# Shaping a minibinder for a nucleotidyltransferase domain

A surface that mixes oily and charged groups poses a chemical problem. Covering its nonpolar parts is favorable, but taking water away from the neighboring charges is costly unless they find new partners. The site considered here, a mostly helical patch on a nucleotidyltransferase domain-containing protein from Alphaproteobacteria, is such a surface.

Target sequence: MAHSHSRLKRLASDRASERRRLAVARARLACKALSDMGVTVRVIGSLATGRFGPDSDIDFLVEHCPRHLKYAIEGLVEDCLGGLPFDVVYLDEVPAHRLERLTREAVDAGHLR

Starting minibinder, 79 residues: MSFEDVTEAVADLIIEYGMIKGNPGRASYAFVLSLMRLRRENPGKPMDELDLEAVDILIEKGVLDPEWRERVENEIRSQ

Predicted structure:
Amino acid sequence: MAHSHSRLKRLASDRASERRRLAVARARLACKALSDMGVTVRVIGSLATGRFGPDSDIDFLVEHCPRHLKYAIEGLVEDCLGGLPFDVVYLDEVPAHRLERLTREAVDAGHLR
Amino acid sequence: MSFEDVTEAVADLIIEYGMIKGNPGRASYAFVLSLMRLRRENPGKPMDELDLEAVDILIEKGVLDPEWRERVENEIRSQ
């Protein structure tokens, strides 16, 4: 009994760690592709704060986007993420009371741990 | 990448198409992706020619309805 609980915890932790490593790699890929198109983007949410869990989305903050690319961004991110759930937040659509927290938590993808 | 005025106008038409079809991102993403590939493979080719080639790719894949090709051509001519 005790060994079974410990083993299950270890397996869950290993799978969570592997999922997080994949999320970081895919987030970096997406941000690189967006940057190559002239989009300014950082990572926010649980991946940025170190709280990435099994049900977490990968959250992106688009800080600048050429107008005509806005609808292409989500398709690019989706392709780079390969089925990992995600959300895209556009800075110019964020209510003012959320701006400070979001910009403070935002992390360049190259600095994800 | 930076877009010339003509390509921005074509991209806006593709967004309009997507809005009408209820999926504003599908054709827009496919257009940008195709155009990036075409520009990389054909440096120096005129941008309006690459825009039309990208549109033809979208039509061949069923992502854009063929009747929209004329709208793109008219937009390019108006630039």

Every structure below, and every gain, loss or lack of change, is estimated by computation rather than measured. Each step edits the template, meaning the best design so far.

## The binder's helices and loops

Step 1. What does histidine in place of Asp12 do in the binder's first helix?

Prediction: The effect is negative. The edit removes a negative charge, but the model cannot reliably place either this variant or the starting design on the target, so no contact explains the loss.

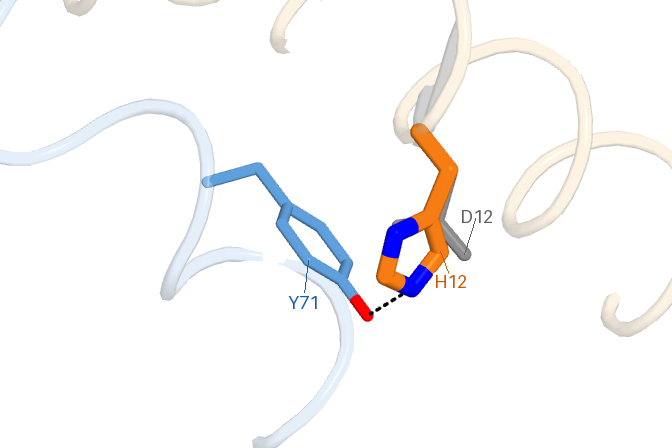
Histidine (orange) in place of Asp12 (gray) is shown near the target's Tyr71 (blue), with the old binder laid onto the new pose. In every panel, a dashed line is a polar contact in that particular model; some don't hold up in repeat predictions, and the text doesn't count them.

Step 2. How does methionine in place of Pro24, in a binder loop, fare?

Prediction: The variant is expected to be a weaker binder. Methionine frees a backbone that proline restrains, but without a dependable pose the cause stays open.

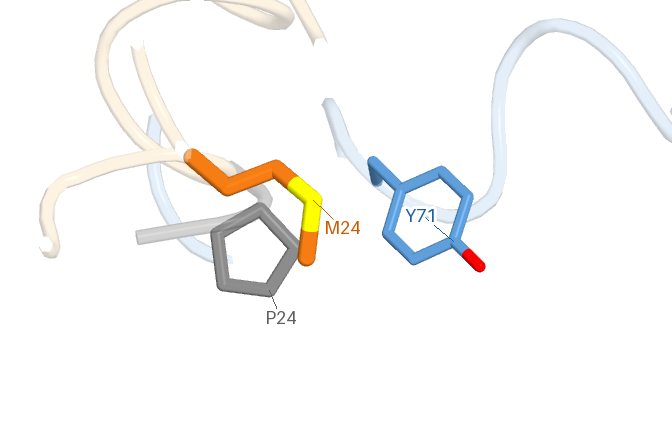
Methionine in place of Pro24 appears with the target's Tyr71.

Step 3. What about serine in place of Gly25 together with glutamate in place of Met36, both in the binder's second helix?

Prediction: The effect is about neutral. The pair adds a hydroxyl and a charge, and the binder's position remains uncertain.

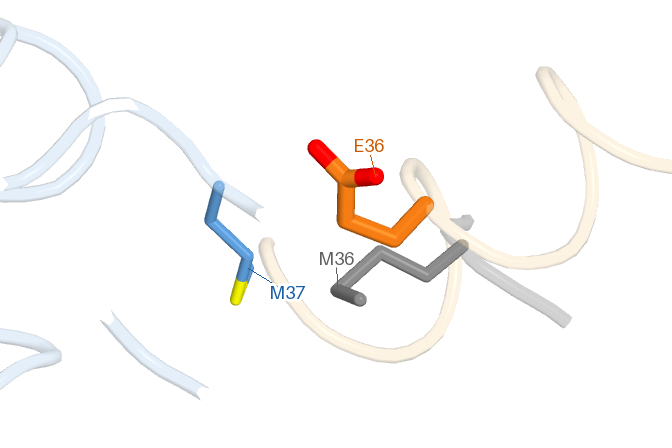
Glutamate in place of Met36 is drawn with the target's Met37.

Step 4. What follows from asparagine in place of Ile15, in the first helix?

Prediction: This edit is expected to hurt. A branched hydrocarbon gives way to a polar amide, with no trustworthy contacts to compare.

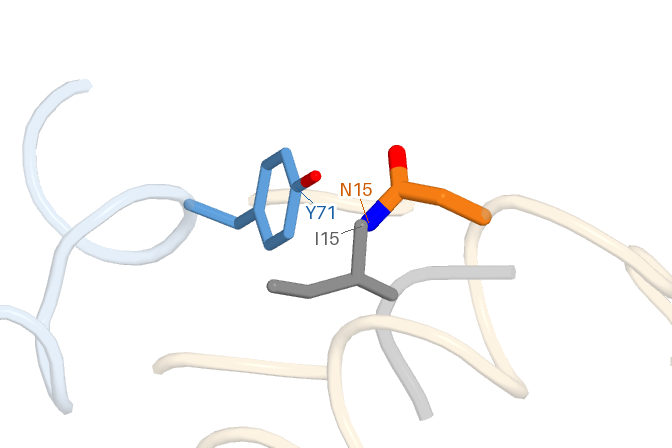
Asparagine in place of Ile15 is shown by the target's Tyr71, with the old binder overlaid on the new pose.

Step 5. How does the binder respond to alanine in place of Ser28, in the second helix, plus glutamate in place of Asp65, in a loop?

Prediction: It is less likely to bind, by the model. The pose is unresolved, and neither edit can be blamed alone.

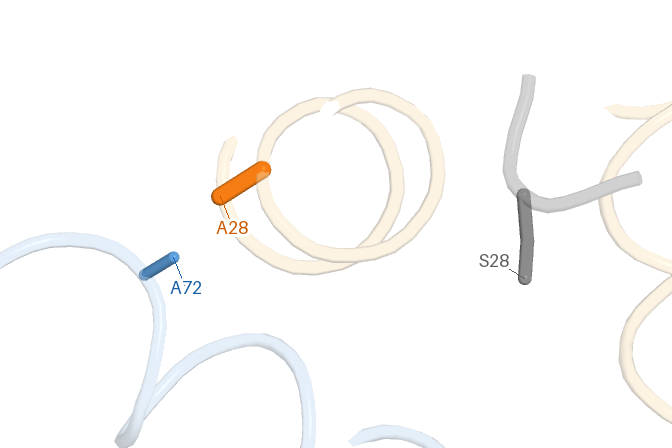
Alanine in place of Ser28 appears with the target's Ala72, the old binder superimposed on the new pose.

Step 6. Does phenylalanine in place of Met1, at the binder's amino terminus, matter?

Prediction: Little change is expected. One nonpolar side chain replaces another, and no clear pose emerges.

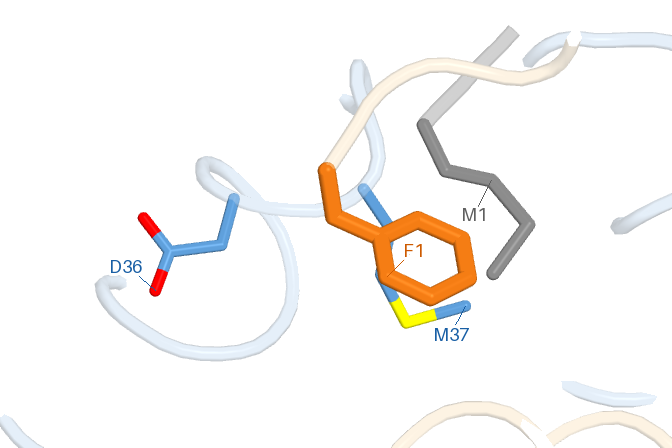
Phenylalanine in place of Met1 is drawn with the target's Asp36 and Met37.

Step 7. What happens with glycine in place of Ala11, in the first helix?

Prediction: The design fares about the same. Glycine generally loosens helices, but no cost shows in this still uncertain complex.

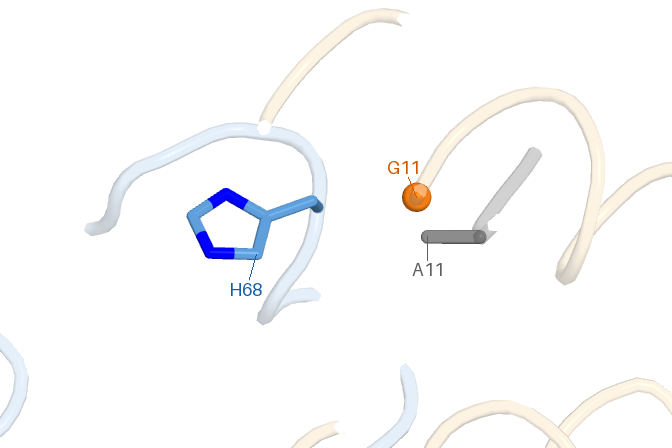
Glycine in place of Ala11 is shown with the target's His68.

Step 8. What of serine in place of Ala11 combined with threonine in place of Pro24?

Prediction: The pair brings a predicted loss. Helix and loop each gain a hydroxyl, but there are no reliable contacts to say which edit matters.

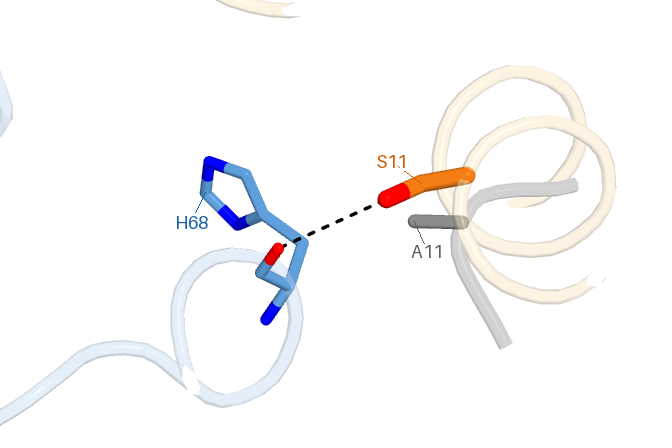
Serine in place of Ala11 appears with the target's His68.

Step 9. How does histidine in place of Val10, in the first helix, fare?

Prediction: A weaker binder is expected. The larger, more polar ring might disturb the binder's own packing, though no settled pose supports that guess.

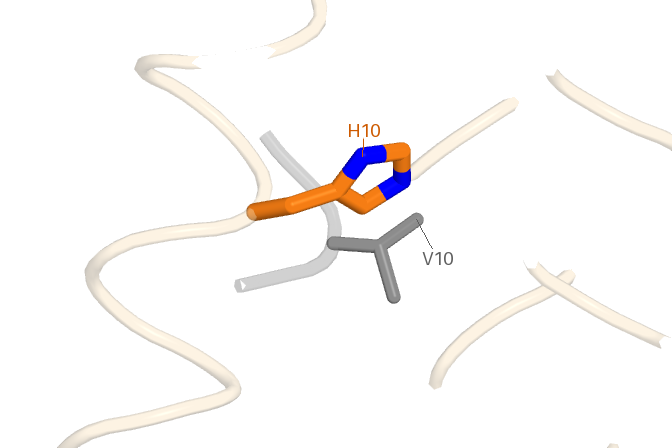
Histidine in place of Val10 has no target residue close enough to be drawn.

Step 10. What does tryptophan in place of Phe3 do early in the first helix?

Prediction: The computed effect is roughly neutral. The larger ring leaves the pose undecided, and the starting design is still the template.

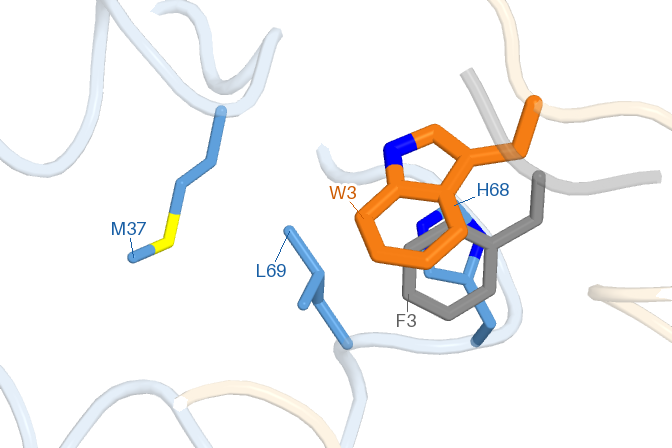
Tryptophan in place of Phe3 is drawn with the target's Met37, His68 and Leu69.

## The target's helical face

Step 11. What does tryptophan in place of Tyr29 do in the binder's second helix?

Prediction: The predicted effect is positive, and this variant becomes the template. Where the tyrosine design had no reliable pose, Trp29 rests against the target's Met37, Ala72, Gly75 and Leu76 and hydrogen-bonds to its Asp79. The small alanine and glycine probably leave a shallow hollow, bordered by methionine and leucine, that a broad indole fills better than a phenol.

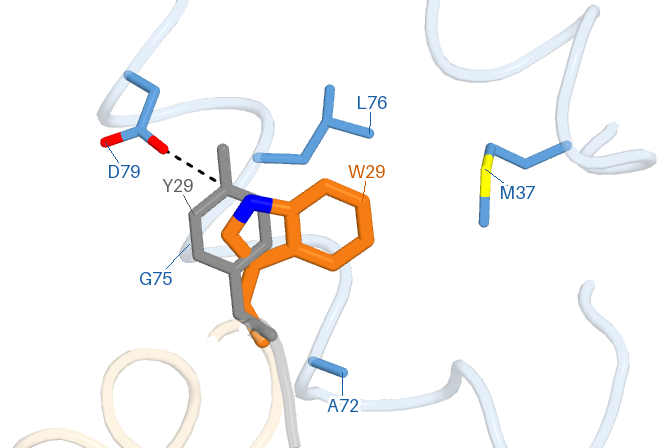
Tryptophan in place of Tyr29 is shown with the target's Met37, Ala72, Gly75, Leu76 and Asp79.

Step 12. What follows from histidine in place of Arg26, in the same helix?

Prediction: The edit is expected to hurt. Arg26 only grazes the target's Glu78, yet with histidine the pose becomes uncertain. A long, positive side chain plausibly suits this acidic stretch better than a short, mostly neutral one.

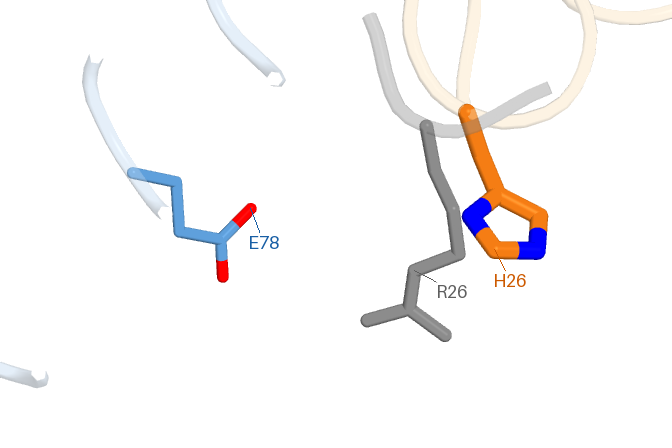
Histidine in place of Arg26 appears with the target's Glu78.

Step 13. How do tryptophan in place of Ile15 and isoleucine in place of Gly25 fare together?

Prediction: There is a large predicted loss. In the template, Ile15 leans on the target's Tyr71, while Gly25 skims its Tyr71, Ala72, Glu74 and Gly75. Enlarging both leaves no dependable pose, which suggests crowding at either position or both.

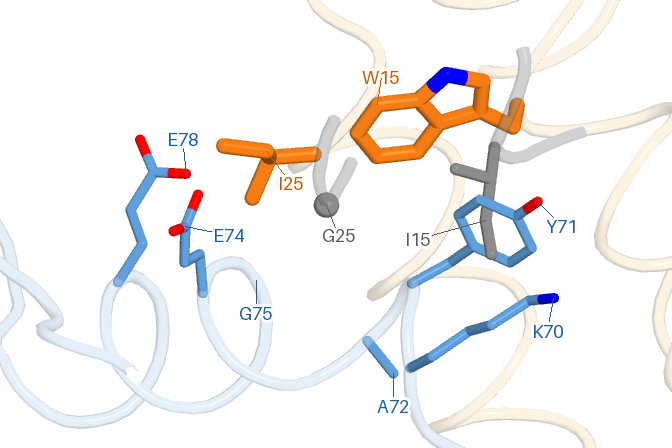
Tryptophan in place of Ile15 and isoleucine in place of Gly25 are drawn with the target's Lys70, Tyr71, Ala72, Glu74, Gly75 and Glu78.

Step 14. What about alanine in place of Gly25 on its own?

Prediction: This variant is less likely to bind, by the model. Glycine's light contacts give way to an unsettled pose. Alanine normally favors helices, so the likely trouble is a lack of room for even a methyl group.

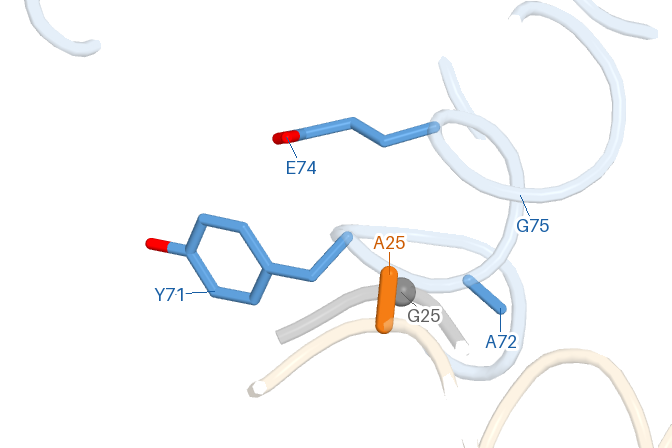
Alanine in place of Gly25 is shown with the target's Tyr71, Ala72, Glu74 and Gly75.

Step 15. What happens with glutamine in place of Met36, farther along the binder's second helix?

Prediction: The effect is negative. Met36 just brushes the target's Met37, and the glutamine variant cannot be placed with confidence. Some nonpolar cover may be useful here. The neutral result with glutamate in step 3 says little, since it came with another edit and there was no clear pose to lose.

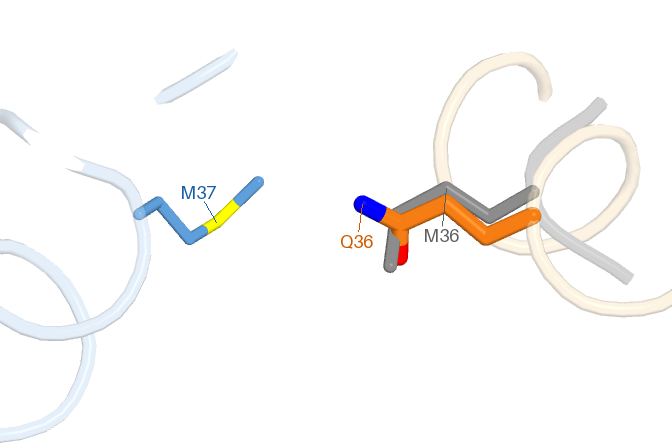
Glutamine in place of Met36 appears with the target's Met37.

## Around the target's Arg67 and His68

Step 16. What does glutamine in place of Glu8 do in the binder's first helix?

Prediction: A much stronger binder is expected, and Gln8 joins Trp29 in the template. Glu8 forms a salt bridge with the target's Arg67, whereas Gln8 packs against both Arg67 and His68. Elsewhere, Trp29 gives up its hydrogen bond to the target's Asp79, and the binder's Arg26 now forms salt bridges with the target's Glu78 and Asp79.

A neutral amide may be cheaper to bury than a carboxylate, or may let the whole binder settle differently. A salt bridge is therefore not always the best use of a position.

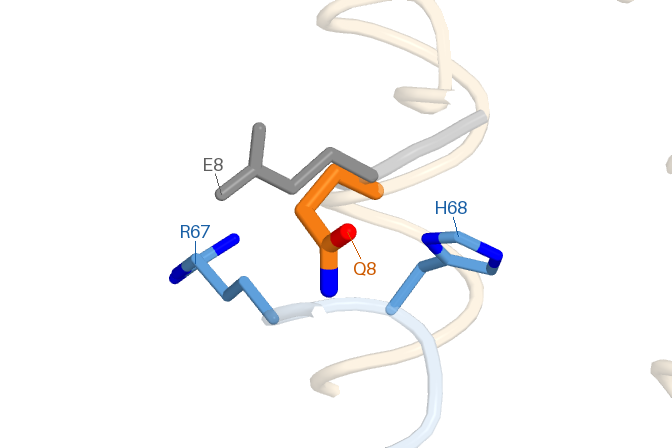
Glutamine in place of Glu8 is drawn with the target's Arg67 and His68.

## The turn into the binder's second helix

Step 17. How does arginine in place of Gly22, in the loop, fare?

Prediction: The edit is expected to hurt badly. Gly22 makes no lasting contact with the target, yet arginine leaves the pose in doubt. Contacts do not explain this; the loop may need a backbone shape that glycine adopts most easily.

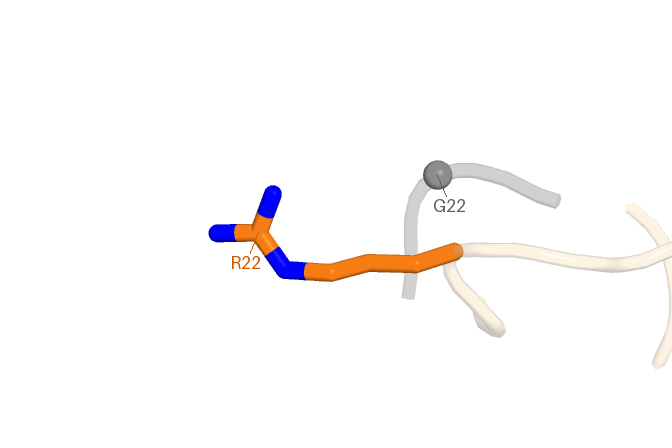
Arginine in place of Gly22 is shown with no target residue near enough to draw.

Step 18. What follows from serine in place of Gly25, this time alone?

Prediction: The predicted effect is strongly negative. Serine skims the same target residues as glycine, but the binder's Arg26 loses its salt bridges to the target's Glu78 and Asp79 and its hydrogen bond to the backbone of Gly75. Trp29 regains its bond to Asp79, which does not make up the loss.

The added side chain probably shifts the helix enough to disengage Arg26. In step 3, serine had no established interface to disturb.

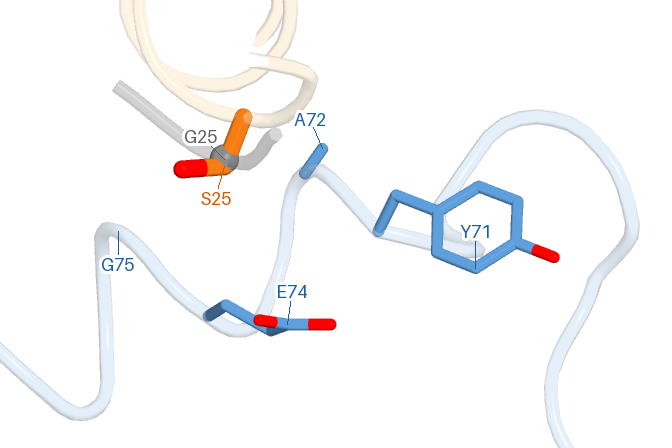
Serine in place of Gly25 appears with the target's Tyr71, Ala72, Glu74 and Gly75.

Step 19. What comes of isoleucine in place of Phe3 together with arginine in place of Pro24?

Prediction: There is a large predicted gain, and both edits are kept. Pro24 only brushes the target's Tyr71 and Glu74, while Arg24 lies against Tyr71 and forms a salt bridge with Glu74. Phe3 packs against the target's His68, but Ile3 has no steady partner on the target. The binder also loses the Met1 backbone hydrogen bond to His68 and the packing of Met19 against Tyr71.

Arginine suits an aromatic ring beside an acid, offering a charge that the methionine and threonine tried earlier lack. Still, neither edit is tested alone, so the credit cannot be divided.

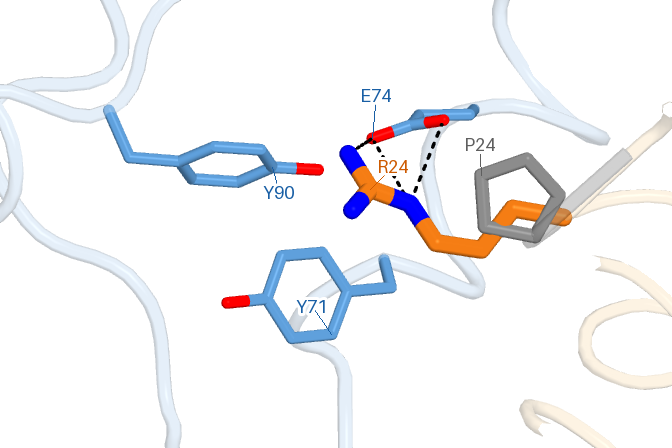
Arginine in place of Pro24 is drawn with the target's Tyr71, Glu74 and Tyr90.

## The whole interface

The best design carries Ile3, Gln8, Arg24 and Trp29. Its interface is modelled with confidence, and it is expected to be a much stronger binder than the starting design.

Final sequence: MSIEDVTQAVADLIIEYGMIKGNRGRASWAFVLSLMRLRRENPGKPMDELDLEAVDILIEKGVLDPEWRERVENEIRSQ

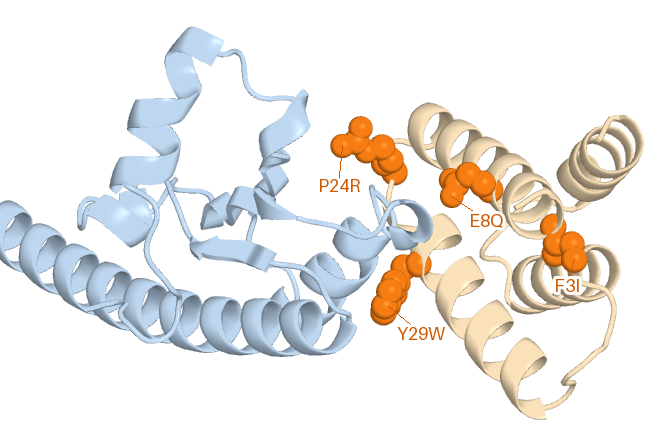
The final complex shows the target in pale blue and the binder in pale orange, with side chains that differ from the start as orange spheres.

The predictions favor a broad aromatic side chain at binder position 29, covering the target's Met37, Ala72, Gly75 and Leu76. Around it, the binder's small Ser28 meets the target's Ala72, and its nonpolar Val32 and Ile15 meet Leu69 and Tyr71. Along the target's acidic stretch, the favored design pairs Arg24 with Glu74 and Arg26 with Glu78 and Asp79, while the binder's Asn23 hydrogen-bonds to Glu78. Beside the target's Arg67, the model prefers neutral glutamine to glutamate at position 8.

The predictions also favor keeping glycine at binder positions 22 and 25. They argue against added bulk at 25, arginine at 22, histidine at 26 and glutamine at 36, all positions where the original residue has little or no contact with the target when the edit is made.